Shaping a nanobody to a VOC domain-containing protein

How do you hold a protein surface where exposed backbone and charged side chains lie right beside hydrophobic patches? Polar groups that give up water need new partners, while greasy ones need a close fit. That is the problem at this site on our target, a VOC domain-containing protein, and our binder is a nanobody. Every structure and binding effect here is computed, and only experiments could confirm them.

Here is the target: MYLEHVNLVVDDIEQMLNFYQAAFPHWRVRSEGSGSWHGKPRNWLHFGDDYHYLALSDHGEGSNRELSGHSLGLAHFAYVVQSVDRVVARLVQAGYAVDKQGTQHPHRKNVYFIDPAGFEVEFVEYMSDIPAERNSD

And here is the starting nanobody: QVQLQESGGGLVQAGGSLRLSCAASGSTSNILTMGWYRQAPGKEREFVAAISRFGLATYRDSVKGRFTISRDNAKNTVYLQMNSLKPEDTAVYYCAAQVLLGSSVSFYWGQGTQVTVSS

Predicted structure:
């Protein structure tokens, strides 16, 4: 079992594609379309590989929740990656910067970015497949 | 709208030091990161250093240990202390900022400041 996708409502799909393409160079638009969402025109697409994707829709209005605030909502989502350092290198070369990093840990490494839509995304690398080691404090 | 103004570039001998500054003005209430990129003639723009709103600094490997980035949040200013300069550090240095405006992150770039390191 794994999370099949996340669907994010944004105001600019193209900026999001630039970010996630830099993070995951093998990702591509799998499908796309347009239509109406409860009376508002929007475009949508699925961006990913043959197995995993991010769903984006551009009917968004207003502002995302305050990143340092206490409003209900999505705090962040995360991807397990083979190398945090390589993802960071691609993202910084594309103009994005690390926002936070996790506490130093012998069996995991994680960093956080703010994507172009203002969502916090985490990239995590595990150096152990043993649950007691990868999940330890 | 955010405007970035760099200063501190110039000509310096190899082994010398320079301190770059970049002040942000305008709609500065939600600056997430500030940083520096550089571009030498005939090369792509490359990342040098960035510092997050929490003070987390990230460096290009080739400058780590020689360059130090710092940030004064009260002045919306980022600094790059460049020590032990080498001729290969010669480039135009651009200040960059990521700013959360409403529902999106916008990128802002300065006009650039020339750094020239002579042997």
């Amino acid at each position: 079992m794994y999370l099949e996708h996340v669907n994010l409502v944004v105001d600019d799909i193209e900026q999001m594609l630039n970010f996630y393409q830099a993070a995951f160079p093998h990702w591509r638009v799998r499908s796309e379309g347009s239509g109406s969402w409860h009376g508002k025109p929007r475009n949508w697409l699925h961006f990913g590989d043959d197995y995993h994707y991010l769903a984006l829709s551009d009917h968004g209005e207003g502002s995302n929740r305050e990143l340092s605030g206490h409003s209900l909502g999505l705090a962040h989502f995360a991807y397990v990656v083979q190398s945090v350092d390589r993802v960071v290198a691609r993202l910084v070369q594309a103009g994005y910067a690390v926002d936070k990093q996790g506490t130093q840990h012998p069996h995991r490494k994680n960093v956080y970015f703010i994507d172009p839509a203002g969502f916090e995304v985490e990239f995590v690398e595990y150096m152990s497949d043993i649950p007691a080691e990868r999940n330890s404090d | 709208q955010v405007q970035l103004q760099e200063s501190g570039g110039g000509l310096v001998q190899a082994g010398g030091s320079l301190r770059l500054s970049c002040a942000a003005s305008g709609s500065t209430s939600n600056i997430l990161t500030m940083g520096w990129y550089r571009q030498a003639p005939g090369k792509e723009r490359e990342f040098v250093a960035a510092i997050s709103r929490f003070g987390l600094a990230t460096y290009r490997d080739s400058v780590k240990g020689r360059f130090t980035i710092s940030r004064d949040n009260a002045k919306n200013t980022v600094y790059l202390q460049m020590n032990s300069l080498k001729p290969e550090d010669t480039a135009v240095y651009y200040c960059a900022a990521q700013v959360l405006l409403g529902s999106s992150v916008s990128f802002y770039w300065g006009q650039g400041t020339q750094v020239t390191v002579s042997s």

Numbering runs sequentially along each chain, without an antibody scheme. The nanobody's framework residues Tyr37, Arg45 and Phe47 meet the target around a helix carrying Val92 and Gln93. Of its binding loops, CDR1 touches target Ala97 and Ile114, CDR2 follows Val98 through Gln101, and CDR3 reaches Asp11, Pro116 and Gly95 through Ala97. Each round mutates the best design so far, which we call the working design, and is judged against it.

Round one makes Ser52Ile and Thr58Ile in CDR2. Ser52 rests against target Asp99 and hydrogen-bonds to its backbone, while Thr58 only grazes target Val98. With these mutations, predicted binding weakens sharply. No reliable bound arrangement emerges, and we keep the start. Isoleucine has no hydroxyl to offer the target backbone, a plausible cost at position 52, though either mutation could be responsible.

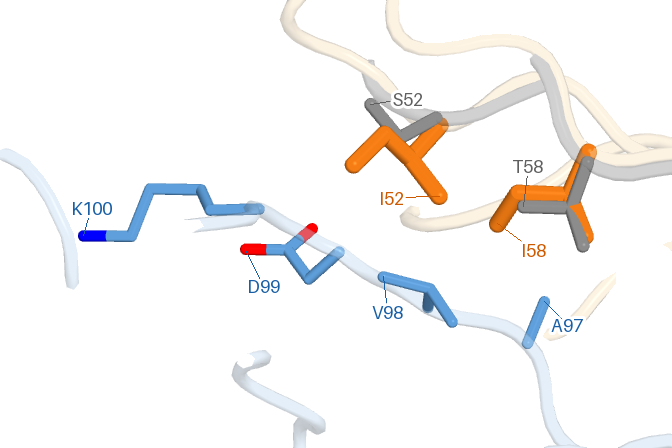
Ser52Ile and Thr58Ile are overlaid on the earlier pose near target Val98 and Asp99, with old side chains gray, new ones orange and target residues blue. Each close-up shows one of several predicted models, with close polar atoms joined by dashes; a bond that most other predictions lack is treated as absent in the text.

Round two tries Ser52Thr alone, at that same contact with the backbone of target Asp99. So here's the deal with this variant: it is predicted to bind far worse. Its placement on the target is uncertain, and we drop it. Threonine keeps a hydroxyl but adds a methyl branch, so the likely lesson is that this spot has very little spare room.

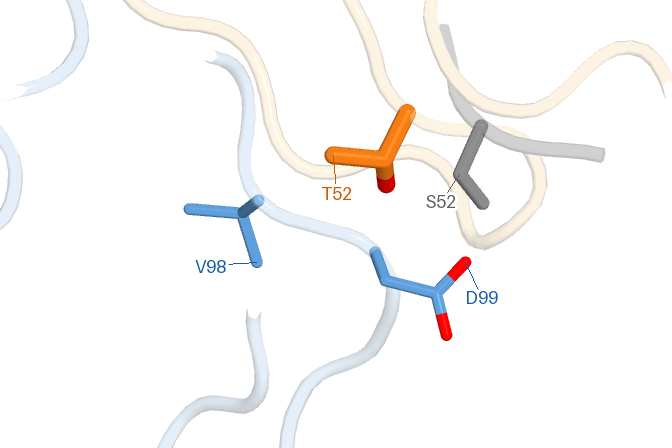
Ser52Thr is shown beside target Val98 and Asp99.

Round three pairs Leu32Arg in CDR1 with Ser104Asn in CDR3. Leu32 leans on target Ile114, and Ser104 brushes target Asp11, Gln15 and Pro116. If these mutations are engineered into the nanobody, the target is expected to find it a much looser partner. We get no dependable complex and keep neither. A charge against hydrophobic Ile114 could be costly, but we cannot separate that from the asparagine's effect.

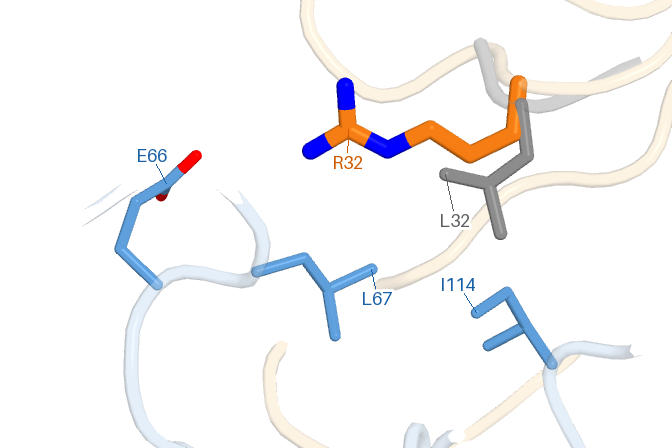
Leu32Arg is laid onto the earlier pose near target Glu66, Leu67 and Ile114.

Round four combines Arg53His in CDR2 with Ser103Arg in CDR3. Arg53 lies against target Leu67 and forms a salt bridge with Asp99, while Ser103 hydrogen-bonds to target Asp11. Against the working design, this variant loses heavily on predicted affinity. It has no convincing pose and is set aside. Histidine, shorter and mostly neutral, would probably give up the salt bridge, and arginine may crowd position 103.

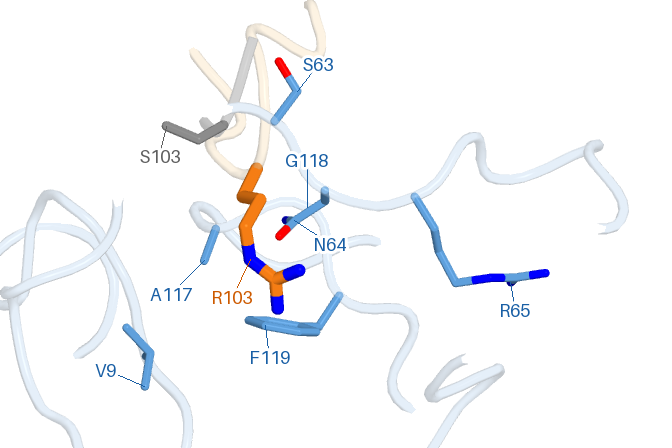
Ser103Arg is superimposed on the earlier pose among target Ser63, Asn64, Arg65, Ala117 and Gly118.

Round five changes two aromatic residues through Phe54Ile and Phe107His. Phe54, in CDR2, covers target Asp99 and Lys100, and Phe107, in CDR3, covers target Gly95 and Tyr96. The pair yields a nanobody modelled to grip less firmly. Its pose is unresolved, and both phenylalanines stay. Isoleucine lacks a flat face and histidine is smaller and more polar, so either might pack less well.

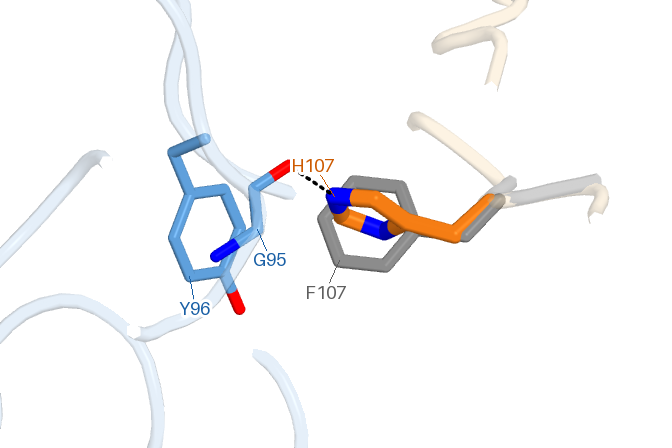
Phe107His appears beside target Gly95 and Tyr96.

Round six makes Ser52Pro and Leu56Ile in CDR2. Ser52 bonds to the backbone of target Asp99, and Leu56 nestles against target Val98, Lys100 and Gln101. Given these mutations, the variant is expected to fall far short of the working design. It cannot be placed with confidence, so we move on without it. Proline removes the hydroxyl and constrains the loop, while isoleucine's different branching may add a cost of its own.

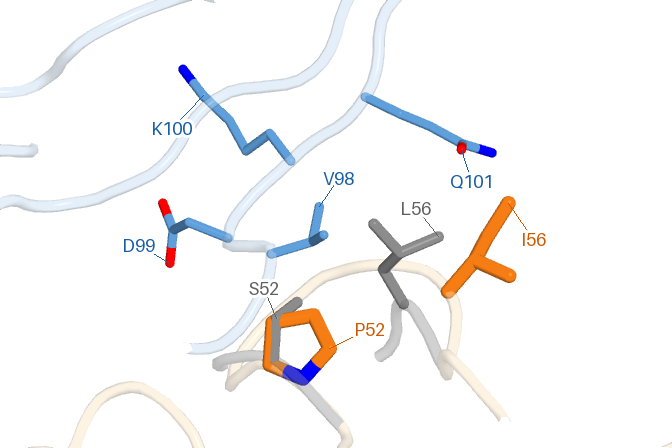
Ser52Pro and Leu56Ile are overlaid on the earlier pose along target Val98 through Gln101.

Round seven tests Ser103Tyr alone, replacing the serine that hydrogen-bonds to target Asp11. With Ser103Tyr, computed binding weakens greatly. There is no trustworthy pose, and the start remains our working design. Tyrosine also carries a hydroxyl, but on a large ring that probably cannot fit beside the target loop around Ser63.

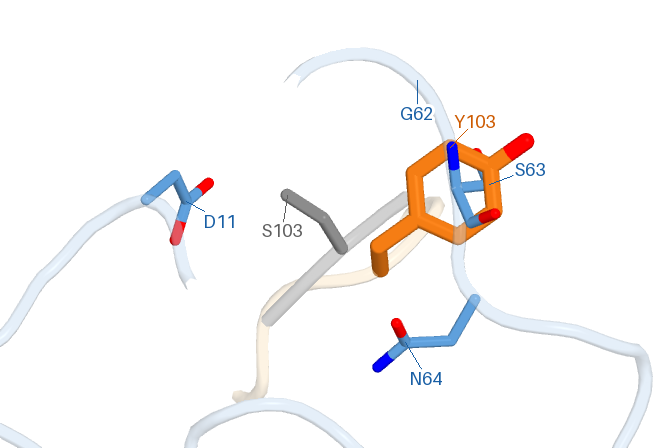
Ser103Tyr is set onto the earlier pose near target Asp11, Gly62, Ser63 and Asn64.

Round eight makes Leu100Tyr and Ser103Gly in CDR3. Leu100 only skims target Leu67 and Gly118, and Ser103 has its bond to target Asp11. Here's the deal with this pair: it is predicted to bind far better, and it becomes the working design. Tyr100 now presses against target Leu67, Ile114 and Gly118 and hydrogen-bonds to the backbone of Arg65. Gly103 gives up the Asp11 bond and lightly touches target Ser63, Asn64, Ala117 and Gly118. Tyrosine seems suited to a hydrophobic patch with a polar rim, and glycine may let the loop settle, but the credit belongs to the pair.

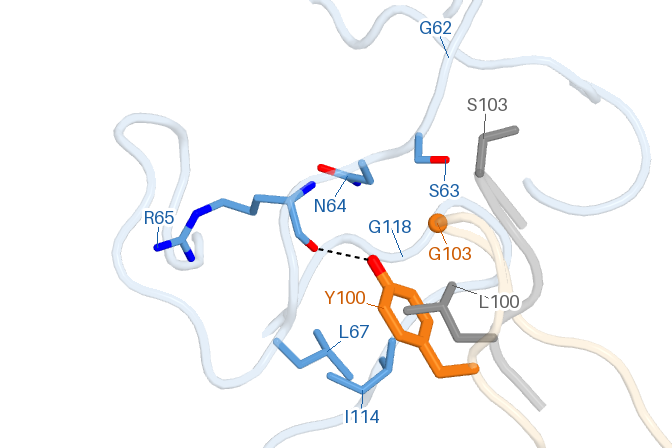
Leu100Tyr and Ser103Gly are shown with target Ser63, Asn64, Arg65, Leu67, Ile114 and Gly118.

Round nine introduces Arg53Leu and Gln98Leu. In the working design, Arg53 pairs with target Asp99, and Gln98, in CDR3, rests on target Tyr96. Engineer these in, and the target is predicted to find the nanobody a looser partner. The pose changes: Leu53 makes no consistent contact, and Leu98 merely brushes target Val88, Val92 and Val98. We keep the polar originals, which may help set the nanobody's orientation.

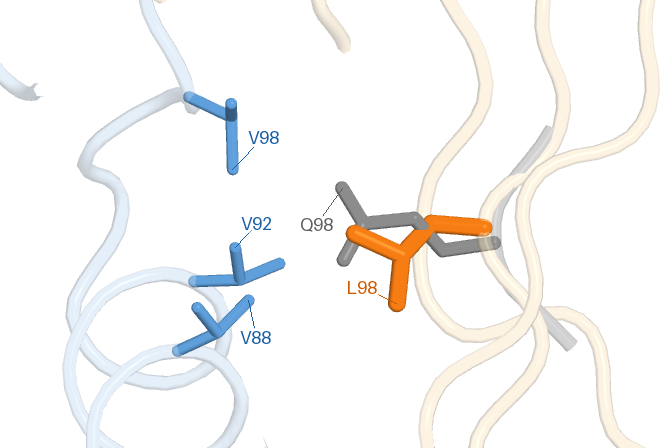
Gln98Leu is shown near target Val88, Val92 and Val98, with the old nanobody laid onto the new pose.

Round ten is Ser104Arg. This CDR3 serine now makes only glancing contact with target Pro116, Ala117 and Gly118. Against the working design, the variant wins on predicted affinity, and we carry it forward. Arg104 forms a salt bridge with target Asp11 and a hydrogen bond to Gln15. Its length and positive charge likely let it engage the carboxylate that the nanobody's Ser103 once held.

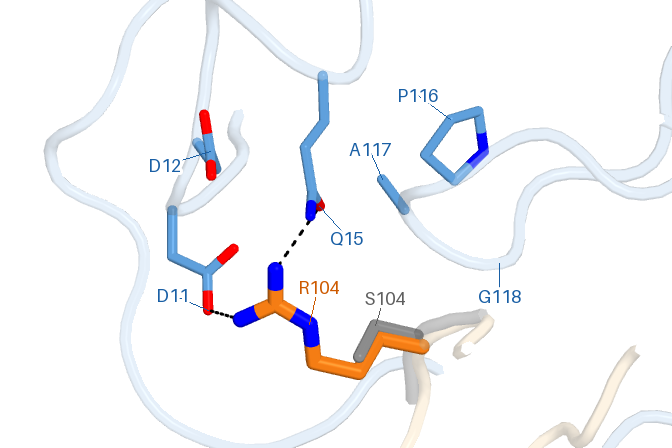
Ser104Arg is shown with target Asp11, Asp12, Gln15 and Pro116.

Round eleven brings Gln98Phe and Arg104Tyr. Gln98 sits against target Tyr96 and Ala97 and hydrogen-bonds to the Ala97 backbone, while Arg104 holds target Asp11 and Gln15. These mutations yield a nanobody expected to grip far less firmly. No clear pose emerges, and neither is kept. Phenylalanine cannot make glutamine's hydrogen bond and tyrosine cannot make a salt bridge, so both may contribute.

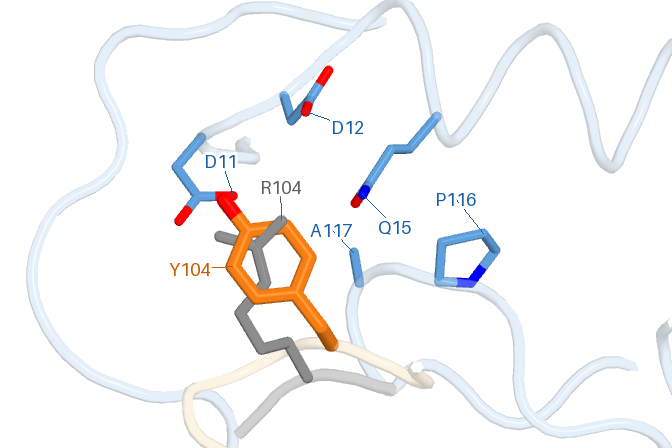
Arg104Tyr is overlaid on the earlier pose near target Asp11, Asp12 and Gln15.

Round twelve makes Tyr100Leu and Gly103Ser, with Arg104 in place. Tyr100 contacts target Arg65, Leu67, Ile114 and Gly118, and Gly103 skims the neighbouring target loops. Given these reversions, the variant is expected to fall short of the working design. Leu100 touches target Leu67, Ser103 regains target Asp11, and Arg104 adds a salt bridge to target Asp12. But the Arg65 bond goes, and the nanobody's Leu32, Gly102 and Val105 lose target Leu67, Ser63 and Ile114, respectively. The added polar contacts apparently cannot repay that wider loss of fit, so Tyr100 and Gly103 stay.

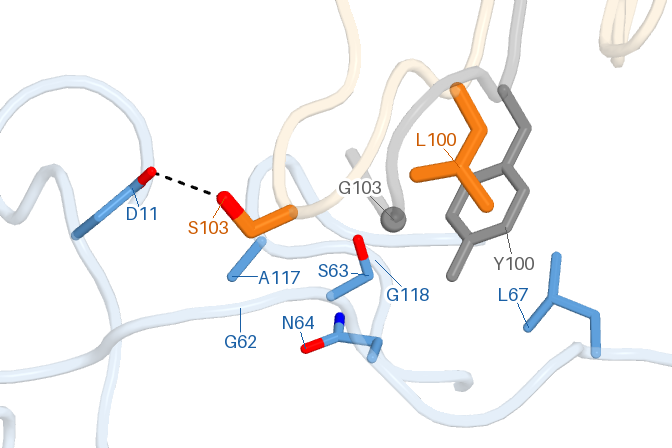
Tyr100Leu and Gly103Ser appear with target Asp11, Ser63, Leu67 and Gly118.

Round thirteen combines Thr58Lys with Tyr100Gln. Thr58 lightly touches target Val88, Val92 and Val98, while Tyr100 spans the target's Leu67 patch and bonds to the Arg65 backbone. With these mutations, modelled binding weakens severely. We have no reliable pose and retain neither. Glutamine can hydrogen-bond but lacks the ring's packing surface, and lysine would bring charge near the valines; either might explain the loss.

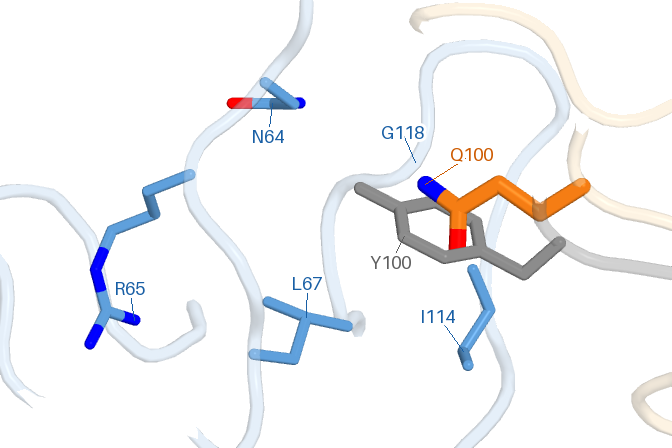
Tyr100Gln is shown among target Arg65, Leu67, Ile114 and Gly118.

Round fourteen tries Leu32Met in CDR1, where leucine lies against target Leu67 and Ile114. So here's the deal with Leu32Met: it is predicted to bind worse. Met32 keeps only Ile114, and the nanobody's Tyr100 loses both target Leu67 and its bond to Arg65. Arg104 gains a salt bridge to target Asp12 and Phe107 picks up target Gly95, evidently without making up the difference. Leucine stays, and its branched shape may support the packing around Tyr100.

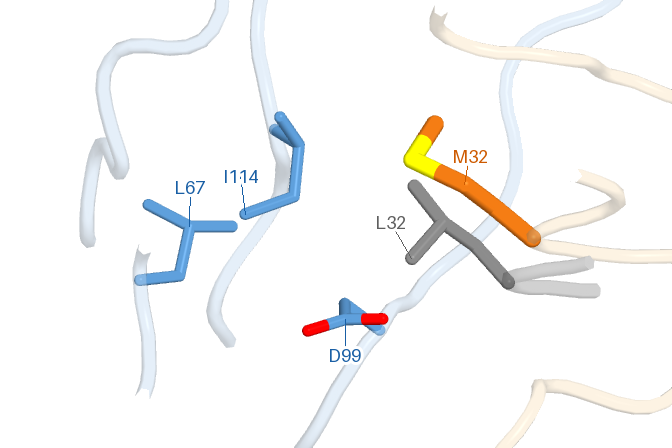
Leu32Met appears beside target Leu67, Asp99 and Ile114.

Round fifteen makes Phe54Tyr and Phe107Tyr. Phe54 lies over target Asp99 and Lys100, and Phe107 against target Tyr96. If both are engineered in, the target is expected to find the nanobody a tighter partner, so both join the working design. The tyrosines touch the same residues as before, with no new hydrogen bond to the target, so their contacts do not explain the gain. Nor can we say which matters more.

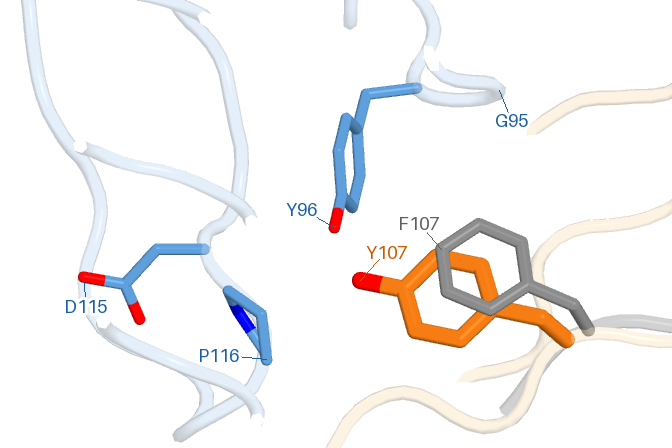
Phe107Tyr is shown with target Gly95, Tyr96, Asp115 and Pro116.

Round sixteen pairs Thr33Asp with Ser52Ile. Thr33, in CDR1, rests on target Ala97, and Ser52 still bonds to the backbone of target Asp99. Against the working design, this variant loses by a wide margin on computed affinity. It lacks a credible pose and is dropped. The result fits the other replacements of Ser52, though a carboxylate beside Ala97 could also hurt.

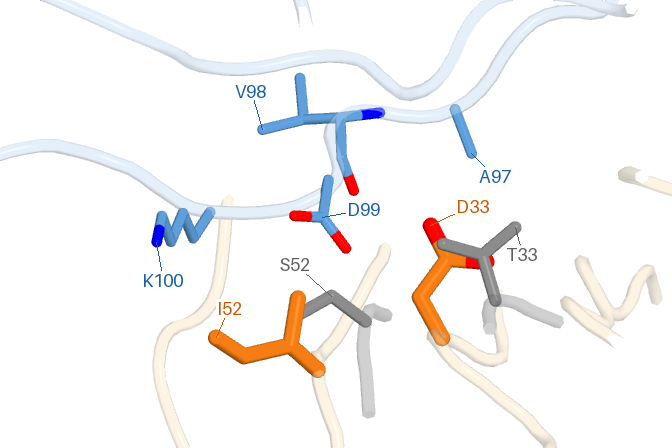
Thr33Asp and Ser52Ile are laid onto the earlier pose along target Ala97 through Lys100.

Round seventeen makes Thr33Glu and Tyr100Leu. Thr33 touches target Ala97, while Tyr100 now lies against target Leu67 and Gly118 and bonds to the Arg65 backbone. The pair yields a nanobody predicted to grip much less firmly. Its position is uncertain, and the working design stands. Earlier designs hold a pose with Leu100, which casts suspicion on glutamate, but losing the tyrosine probably costs something too.

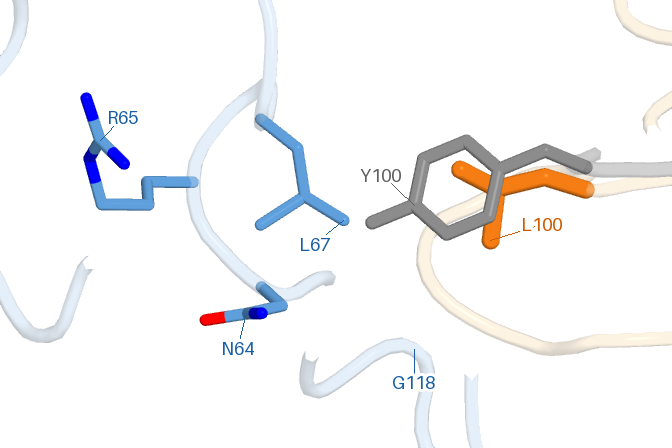
Tyr100Leu appears near target Asn64, Arg65, Leu67 and Gly118.

The best of the series is therefore the design from round fifteen, carrying Phe54Tyr, Leu100Tyr, Ser103Gly, Ser104Arg and Phe107Tyr. It is predicted to bind far better than the start, with a confidently modelled interface.

Here is its sequence: QVQLQESGGGLVQAGGSLRLSCAASGSTSNILTMGWYRQAPGKEREFVAAISRYGLATYRDSVKGRFTISRDNAKNTVYLQMNSLKPEDTAVYYCAAQVYLGGRVSYYWGQGTQVTVSS

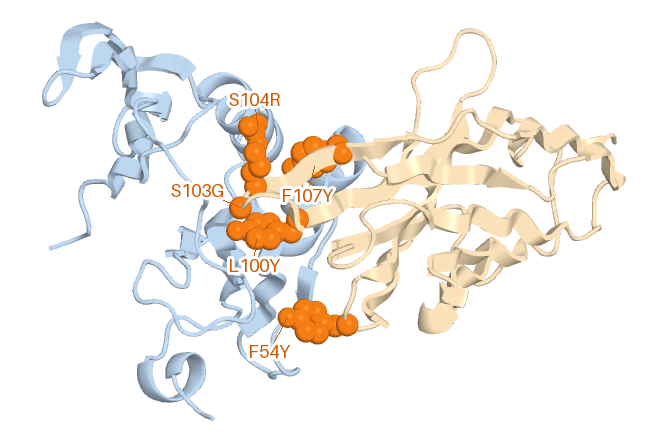
The whole complex shows the target in pale blue and the nanobody in pale orange, with side chains that differ from the start as orange spheres.

So what does this target want? Along its stretch from Tyr96 to Gln101, the predictions favor a close polar fit flanked by packing. On the nanobody, that means a small serine at 52 and glutamine at 98 for backbone hydrogen bonds, arginine at 53 for target Asp99, leucine at 56, and aromatic rings at 54 and 107, preferably the tyrosine pair. Framework Tyr37, Arg45 and Phe47 hold the target helix, and Val105 bonds to the backbone of target Pro116, although these positions go untested.

Around target Leu67 and Ile114, the predictions favor nanobody Leu32, together with Tyr100 paired with Gly103. Near target Asp11, they favor a long, positive arginine at 104.

The single mutations argue most directly against threonine at 52, a bulky ring at 103 and methionine at 32. Paired mutations suggest, less certainly, avoiding charge at 32, 33 and 58, and hydrophobic replacements at 53 and 98. Across this site, the predictions favor side chains that cover the hydrophobic patches while giving the nearby backbone and carboxylates a polar partner.